Designing a minibinder for an NAD(P)H-dependent FAD/FMN reductase

The target, the reductase: MPTLLGIHGSVTRPGRLYQALELALQSVKDEGDSISTSLLHLGDHRISFADGRPLPNFSDETESVVERVMAADMYIIATPIFRASFTGALKNLLDLVPVEGLMGKACGLLAMGATDHHYLTVDTQLRPVLAWFGAHLVPGAVYLQSRHFQDGQLADSQAISDLQSLAKAVVAMQRATADNGEMMGPSPLAAG

The starting binder, 84 residues long: MSKEEMKAALREIIRKFNRRVDAAAEKAEGRTEAMSESVDELRHIAKWAEKYREKGNWRDLRIADGFAKRGERILKELEREVNA

Backbone model:
Amino acid sequence: MPTLLGIHGSVTRPGRLYQALELALQSVKDEGDSISTSLLHLGDHRISFADGRPLPNFSDETESVVERVMAADMYIIATPIFRASFTGALKNLLDLVPVEGLMGKACGLLAMGATDHHYLTVDTQLRPVLAWFGAHLVPGAVYLQSRHFQDGQLADSQAISDLQSLAKAVVAMQRATADNGEMMGPSPLAAG
Amino acid sequence: MSKEEMKAALREIIRKFNRRVDAAAEKAEGRTEAMSESVDELRHIAKWAEKYREKGNWRDLRIADGFAKRGERILKELEREVNA
């Protein structure tokens, strides 16, 4: 059974972005009957900074978190916008993931920010990193702001529809690419 | 070459890598701490290569091959050491 992993790319307490990620994962569960979903919240785990050690040599949860990322078939990666970019915690996770671990896997992007000015931050900052890994990036991203929520719940009908469309597109891309060798691009940095 | 023939070739590359890791690890058992560290790293790589080989989609086999290629330099060095 293919696995969709939602990555909550901040260590902050679960809030509106977390709820939105849950909604996207739930929409796959509601549509589907052959996809397992789970949510990785980086704040739930003690993860070391990447320092060049092999994964088995970490004594905290670093290896098990990275192995959980590697075991998934497709992703929705969620981040708040901090300092005009995605979070340092998410970057650190990506620094720990073996280069092979995201190759050819479908990814959808979800962000939350304070202003309209940051709409393109995911496309200029996070998308290139995932493209370097060789991931299949769903076109378009969902960008949320406080105005899309009421009482901590995503309430804007267009934002809900966009999240559902993102999740559907990730599943469709996984189905189209997993067993199609012509969809694989060149290996990043000659990883072999 | 058909898609299935290409997949079979990749599976064989991964199986050969895994067999070589097992053989080298057996020869290294109980010898030095450096060899033990190399064996631990290779077994971790082989674990993931095997997990992706078992999934069996083209993408998964390419990922497994990537792991085997990353492990190759470590494995060649260990093989030289245990056969010296």
């Amino acid at each position: 059974m293919p696995t969709l992993l939602g990555i909550h790319g901040s260590v902050t307490r679960p809030g509106r972005l977390y709820q939105a990620l849950e909604l996207a994962l739930q929409s796959v569960k509601d549509e589907g009957d052959s996809i397992s979903t789970s949510l990785l919240h980086l704040g739930d785990h003690r993860i070391s900074f990447a320092d060049g050690r092999p994964l088995p040599n970490f004594s905290d949860e670093t290896e098990s978190v990275v192995e959980r990322v590697m075991a998934a078939d497709m992703y929705i990666i969620a981040t708040p916008i901090f300092r005009a970019s995605f979070t340092g915690a998410l970057k650190n996770l990506l620094d720990l993931v073996p280069v092979e671990g995201l190759m050819g896997k479908a990814c959808g992007l979800l962000a939350m920010g304070a202003t309209d000015h940051h709409y393109l931050t995911v496309d200029t900052q996070l998308r290139p990193v995932l493209a370097w890994f060789g991931a299949h990036l769903v076109p378009g991203a969902v960008y949320l702001q406080s105005r899309h929520f009421q009482d901590g719940q995503l309430a804007d009908s267009q934002a809900i529809s966009d999240l559902q469309s993102l999740a559907k597109a990730v599943v469709a891309m996984q189905r189209a690419t997993a067993d199609n060798g012509e969809m694989m691009g060149p290996s990043p940095l000659a990883a072999g | 070459m058909s898609k299935e023939e290409m997949k079979a070739a990749l599976r064989e590359i991964i199986r050969k890598f895994n067999r070589r890791v097992d053989a080298a690890a057996e020869k290294a058992e109980g010898r030095t701490e450096a060899m033990s560290e190399s064996v631990d790293e290779l077994r971790h790589i082989a674990k993931w290569a095997e997990k992706y080989r078992e999934k069996g989609n083209w993408r998964d086999l390419r990922i497994a091959d990537g792991f085997a290629k990353r492990g190759e330099r470590i494995l060649k060095e260990l093989e030289r050491e245990v056969n010296a």

The site combines helical surface, including the target's Pro56, Glu63, Glu67, Met70 and Ala178, with loop residues such as Asp73, Glu100, Met103, Lys105, Asp179 and Met184. The binder meets it mainly with its second and third helices. Every structure and outcome here is computed, and nothing has been measured in a lab. Each variant makes one or two swaps in the reference, meaning the best binder so far.

1. The first variant has arginine in place of His44, a helix 2 residue that rests against the target's Pro56 and hydrogen-bonds to its Glu63. True or false: it binds less tightly than the reference. Result: False; predicted binding is roughly equal, and the swap is dropped. Arginine keeps the Pro56 contact but loses the hydrogen bond, which therefore seems dispensable.

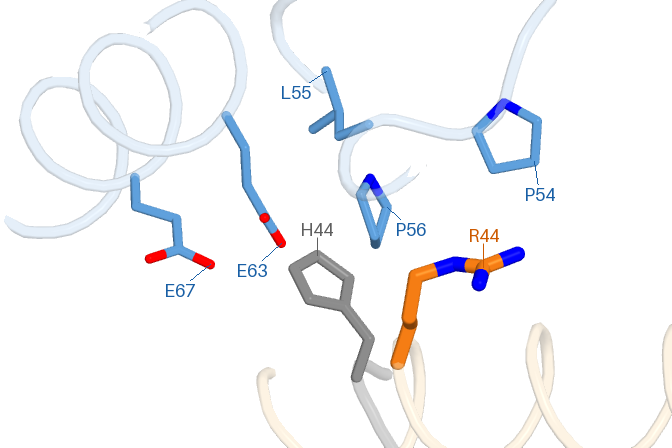
Arginine in place of His44 near the target's Pro56, Glu63 and Glu67, with the old side chain gray, the new one orange and target residues blue. These views use one predicted model apiece and draw its polar contacts as dashes; only those that persist from model to model count as bonds in the text.

2. Arginine replaces Glu41 in helix 2, and methionine replaces Lys69 in helix 3. Neither original makes lasting contact with the target. Does the pair make the association less stable? Result: No, modelled stability is about the same, and neither is kept. Arg41 reaches the target's Pro54, apparently to little effect, while Met69 stays out of the interface.

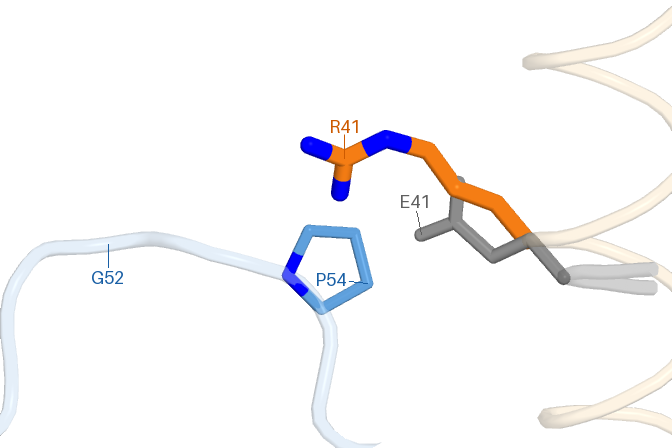
Arginine in place of Glu41, with the target's Gly52 and Pro54.

3. In helix 3, histidine replaces Ile63, which lies against the target's Glu100 and Met103, and asparagine replaces Gly66, which only grazes Glu100. Should this variant bind worse? Result: No, it is expected to match the reference, which stays. His63 keeps both contacts and hydrogen-bonds to the Met103 backbone, and Asn66 leans on Glu100. Losses nearby, including the bond from the binder's Arg59 to the target's Asp73 backbone, may offset these gains.

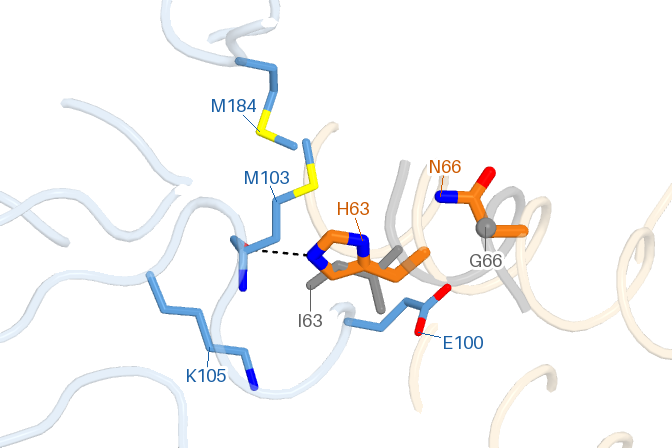
Histidine in place of Ile63 and asparagine in place of Gly66, near the target's Glu100, Met103 and Lys105.

4. Methionine takes the place of Phe67, whose ring on helix 3 touches the target's Met70, Pro98 and Glu100. Does this enhance binding? Result: Yes, predicted binding improves, and this becomes the reference. Met67 touches only Glu100, so its own contacts do not explain the gain. The binder's His44 now reaches the target's Leu55 and Met70; perhaps the slimmer, flexible side chain lets helix 2 settle closer.

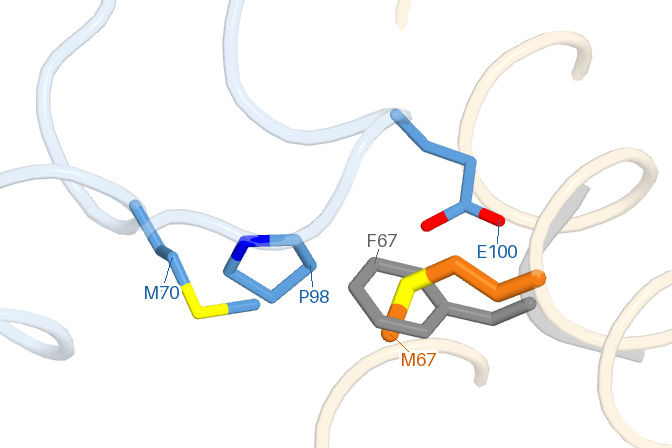
Methionine in place of Phe67, with the target's Met70, Pro98 and Glu100.

5. Glycine replaces Tyr52 in helix 2, which hydrogen-bonds to the target's Lys105 and Met70 backbone, and valine replaces Ile63, beside the target's Glu100 and Met103. True or false: this variant binds less tightly. Result: True, it is predicted to bind far less tightly and is discarded. Val63 retains both contacts, but Gly52 makes none, and the binder's Lys3 loses hold of the target's Asp179. Losing the tyrosine is the likelier cause, especially as glycine also destabilizes helices, though the swaps are not separated.

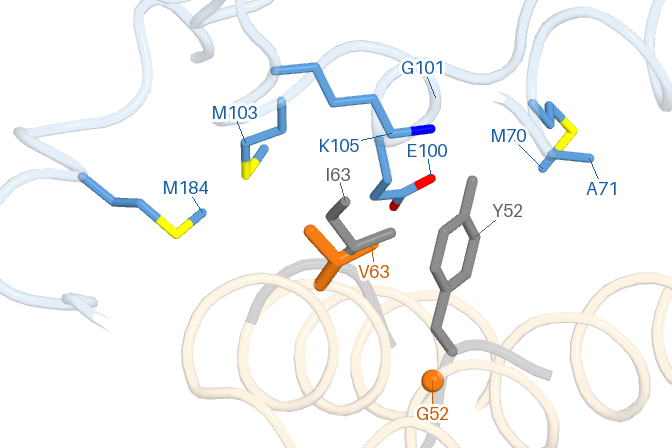
Glycine in place of Tyr52 and valine in place of Ile63, near the target's Met70, Glu100, Met103 and Lys105.

6. Histidine stands in for Trp48 in helix 2, which covers the target's Glu67, Met70 and Ala71 and hydrogen-bonds to Glu67. Does the association become less stable? Result: Yes, it is less stable in the model, so tryptophan stays. Histidine still touches Glu67 and Met70 but loses Ala71 and the hydrogen bond. The larger double ring probably suits this patch because it can cover nonpolar surface while donating a bond to the acid.

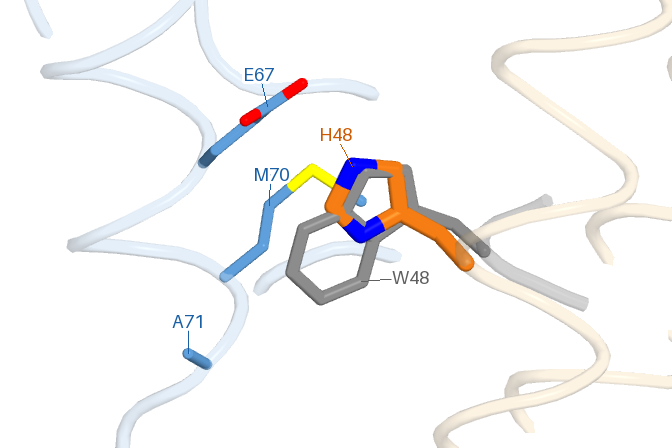
Histidine in place of Trp48, with the target's Glu67, Met70 and Ala71.

7. In helix 2, asparagine replaces Asp40, which skims the target's Pro56 and Asn57, and phenylalanine replaces His44, which touches its Leu55, Pro56 and Met70. Should this variant bind worse than the reference? Result: No, it is expected to bind better, and both swaps carry forward. Asn40 meets Pro56 and hydrogen-bonds to the target's Asn57. Phe44 keeps the histidine's contacts and adds Glu63 and Glu67. A hydrophobic ring plausibly suits this largely nonpolar patch, but this variant alone cannot assign the credit.

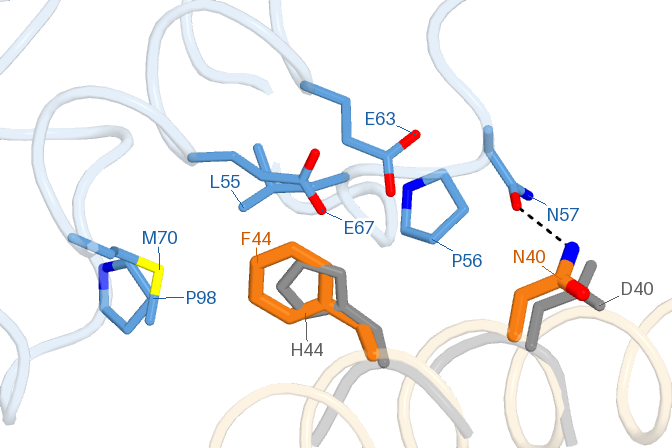
Asparagine in place of Asp40 and phenylalanine in place of His44, near the target's Leu55, Pro56, Asn57 and Met70.

8. Aspartate returns in place of Asn40, partner of the target's Pro56 and Asn57. Tyrosine also replaces Trp58 in helix 3, which touches the target's Asp179 and Gly181 and bonds to Asp179 through its backbone. Does this enhance binding? Result: No, predicted binding is essentially unaltered, and the reference stands. Asp40 loses the hydrogen bond, while Tyr58 preserves the tryptophan's contacts and adds Met184. Either the swaps cancel or neither matters much, which would point to Phe44 as the source of the previous gain.

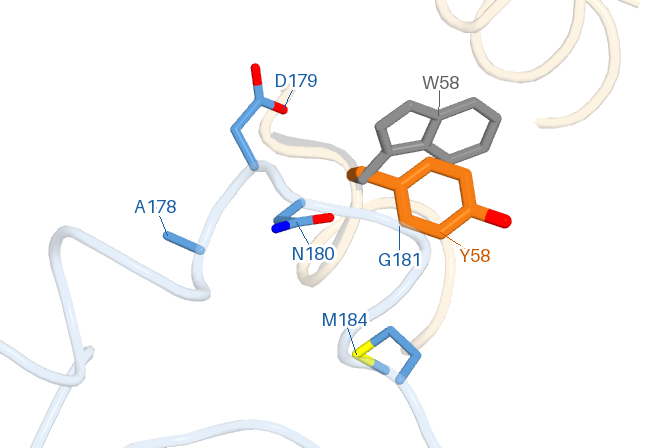
Tyrosine in place of Trp58, with the target's Asp179, Gly181 and Met184.

9. Arginine replaces Tyr52, which touches and hydrogen-bonds to the target's Met70 and Lys105. Lysine replaces Arg62 in helix 3, which touches the target's Met184 and bonds to its Gly181 backbone. True or false: this variant binds less tightly. Result: True, predicted binding is far weaker, and both swaps are dropped. Arg52 forms a salt bridge with the target's Asp73, but gives up the tyrosine's contacts and brings positive charge near Lys105. Lys62 keeps only Met184. Tyr52 is again the main suspect, though again it is not changed alone.

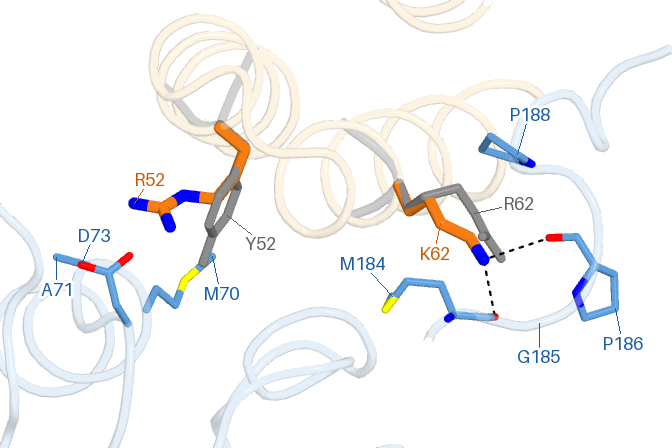
Arginine in place of Tyr52 and lysine in place of Arg62, near the target's Met70, Asp73 and Met184.

10. Lysine replaces Arg70 in helix 3, which forms a salt bridge with the target's Glu100 and lies against both that residue and Leu189. Does the association become less stable? Result: Yes, computed stability falls, so arginine stays. Lysine keeps the salt bridge but not the close packing. Charge alone seems insufficient here; arginine's broad, flat tip probably supplies useful surface as well.

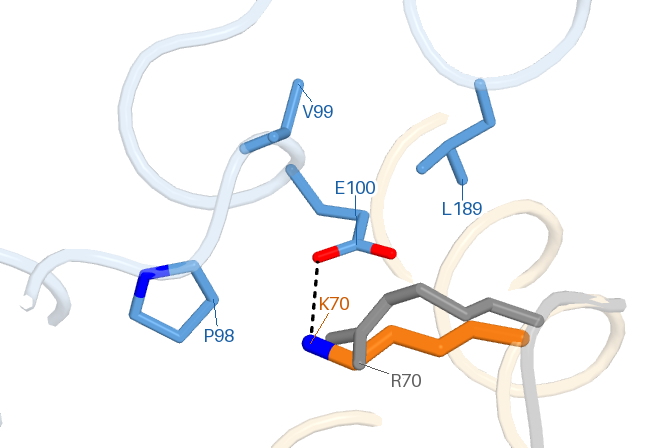
Lysine in place of Arg70, with the target's Val99, Glu100 and Leu189.

11. Alanine replaces the binder's Asn57, a loop residue touching the target's Ala178 and Asp179, and histidine replaces Gly66, at the fringe of the target's Glu100. Should this variant bind worse? Result: No, it is predicted to bind about as well, and the reference is unchanged. His66 hydrogen-bonds to Glu100 and touches Met103, while Ala57 largely loses its two contacts. A gain and a loss may be cancelling.

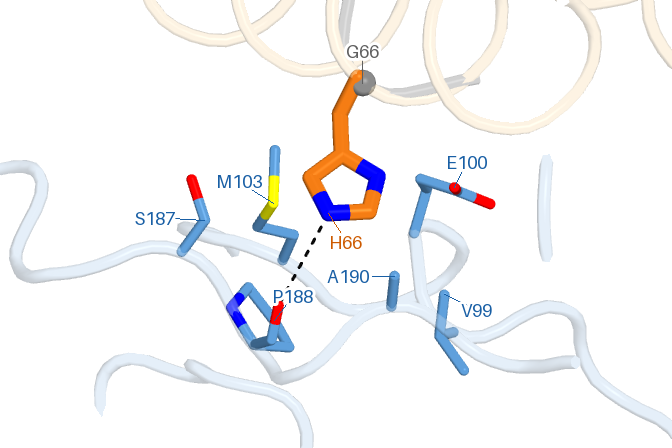
Histidine in place of Gly66, with the target's Glu100, Met103 and Ser187.

12. Valine takes the place of Phe44, which spans the target's Leu55, Pro56, Glu63, Glu67 and Met70. Does this enhance binding? Result: No, it reduces predicted binding, and phenylalanine stays. Valine reaches only Pro56, and the binder's Trp48 loses its bond to the target's Glu67. Being hydrophobic is apparently not enough without the reach to cover the patch.

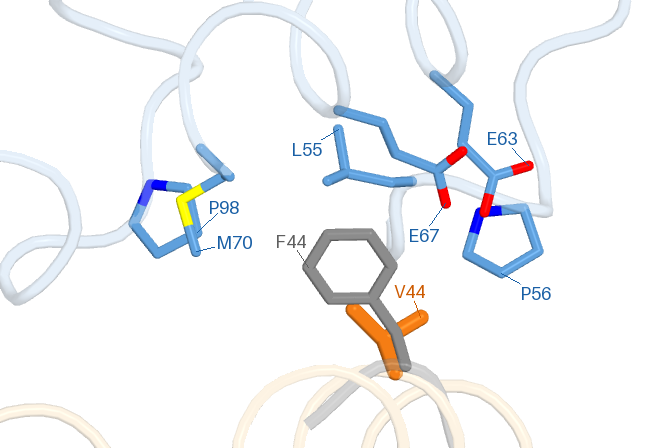
Valine in place of Phe44, with the target's Leu55, Pro56, Glu67 and Met70.

13. Alanine replaces Ile63, the helix 3 neighbor of the target's Glu100 and Met103. True or false: this variant binds less tightly. Result: False; modelled binding is roughly equal, and the swap is not adopted. Alanine touches only Glu100, so bulk seems optional here. That strengthens the suspicion that Gly52, more than Val63, caused the drop in variant 5.

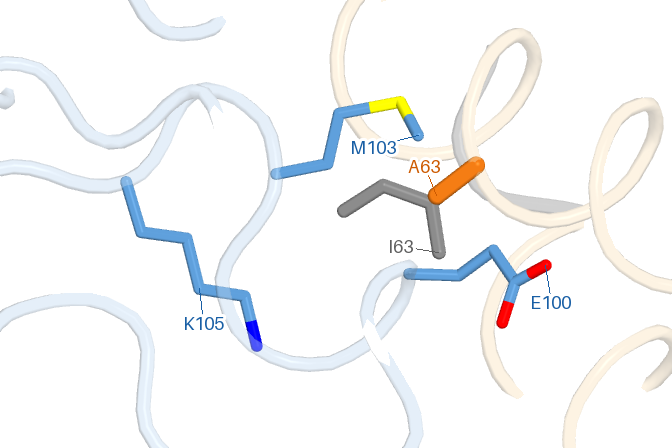
Alanine in place of Ile63, with the target's Glu100, Met103 and Lys105.

14. Histidine replaces Gly66, which grazes the target's Glu100, and lysine replaces Arg70, which pairs with Glu100 and touches the target's Leu189. Does the association become less stable? Result: Yes, predicted stability falls, and the pair is dropped. His66 bonds to the target's Glu100 and Ser187, but Lys70 again keeps only the salt bridge. Since lysine alone is also unfavorable, it probably accounts for the loss.

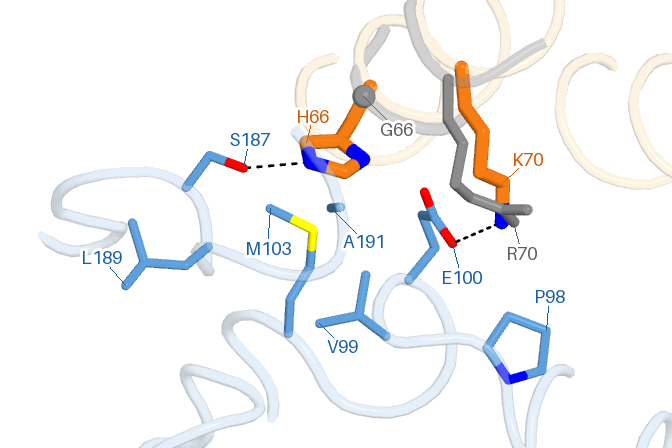
Histidine in place of Gly66 and lysine in place of Arg70, near the target's Glu100, Ser187 and Leu189.

15. Aspartate replaces Glu37 in helix 2, which brushes the target's Pro54 and Asn57. Should this variant bind worse? Result: No, it is expected to bind about the same, and Glu37 stays. The shorter acid hydrogen-bonds to the target's Asn57, but such a bond at the edge of the site may do little more than replace one with water.

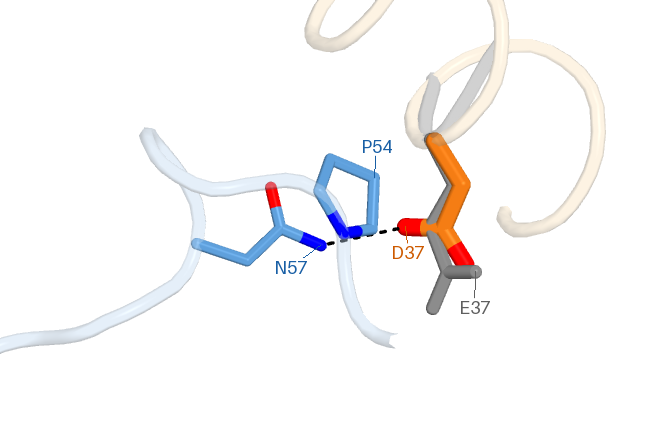
Aspartate in place of Glu37, with the target's Pro54 and Asn57.

16. Histidine alone replaces Gly66, which has no side chain to offer the target's nearby Glu100. Does this enhance binding? Result: Yes, predicted binding improves, and this becomes the reference. His66 hydrogen-bonds to the target's Glu100 and Ser187 and nestles against Glu100 and Met103. A polar ring likely fills the gap while satisfying its polar neighbors. In variants 11 and 14, the accompanying swaps presumably masked this benefit.

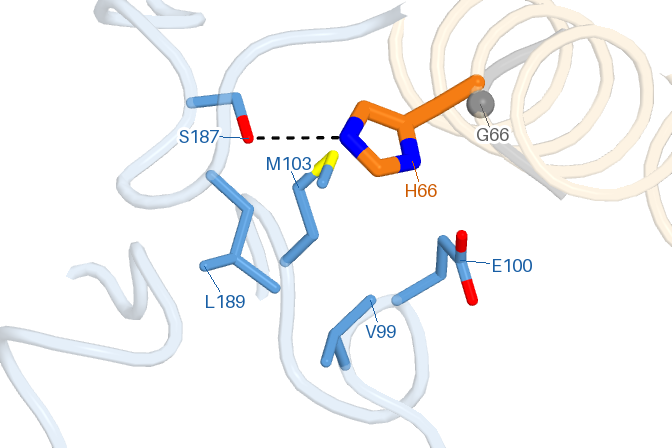
Histidine in place of Gly66, with the target's Glu100, Met103 and Ser187.

17. Isoleucine replaces Lys47 in helix 2, which forms salt bridges with the target's Glu63 and Glu67. True or false: this variant binds less tightly. Result: False; predicted binding is roughly equal, and lysine stays. Isoleucine makes no lasting target contact, so the bridges seem to contribute little, as is common for charge pairs exposed to water.

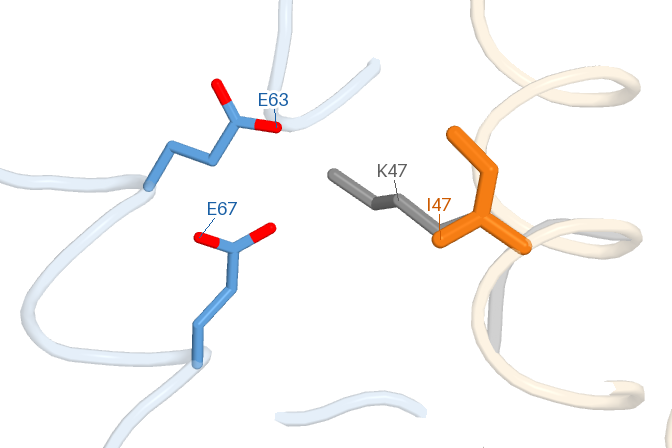
Isoleucine in place of Lys47, with the target's Glu63 and Glu67.

The best design is variant 16, which carries Asn40, Phe44, His66 and Met67. It is predicted to bind far better than the starting binder, with a confidently modelled interface.

Its sequence: MSKEEMKAALREIIRKFNRRVDAAAEKAEGRTEAMSESVNELRFIAKWAEKYREKGNWRDLRIADHMAKRGERILKELEREVNA

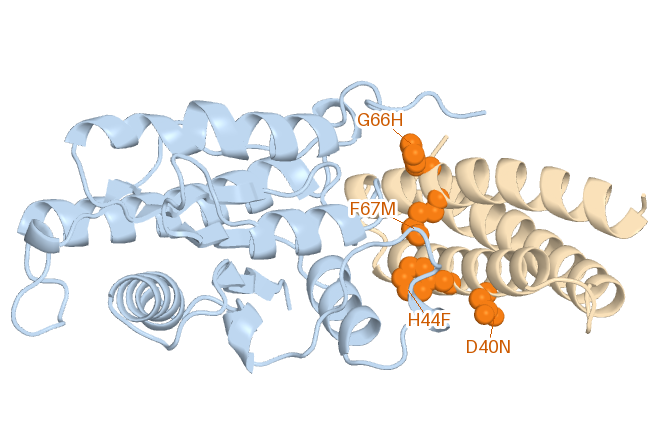
The final complex, with the target pale blue, the binder pale orange and side chains that differ from the start as orange spheres.

The predictions favor a row of aromatic side chains on the binder's helix 2: Phe44 across the target's Leu55, Pro56 and Met70, Trp48 over its Glu67 and Ala71, and probably Tyr52 bonding to its Lys105 and Met70 backbone. On helix 3, they favor polar His66, flexible Met67 and Arg70 around the target's Glu100. The binder's Arg59 also makes extensive contact, including a salt bridge to the target's Asp73, but is never varied.

The predictions argue against shrinking the rings at binder positions 44 and 48, putting lysine at 70 and, less directly, removing Tyr52. Positions 37, 47 and 63 look tolerant. Overall, this target appears to reward side chains that fit closely against its surface more than added hydrogen bonds or salt bridges on their own.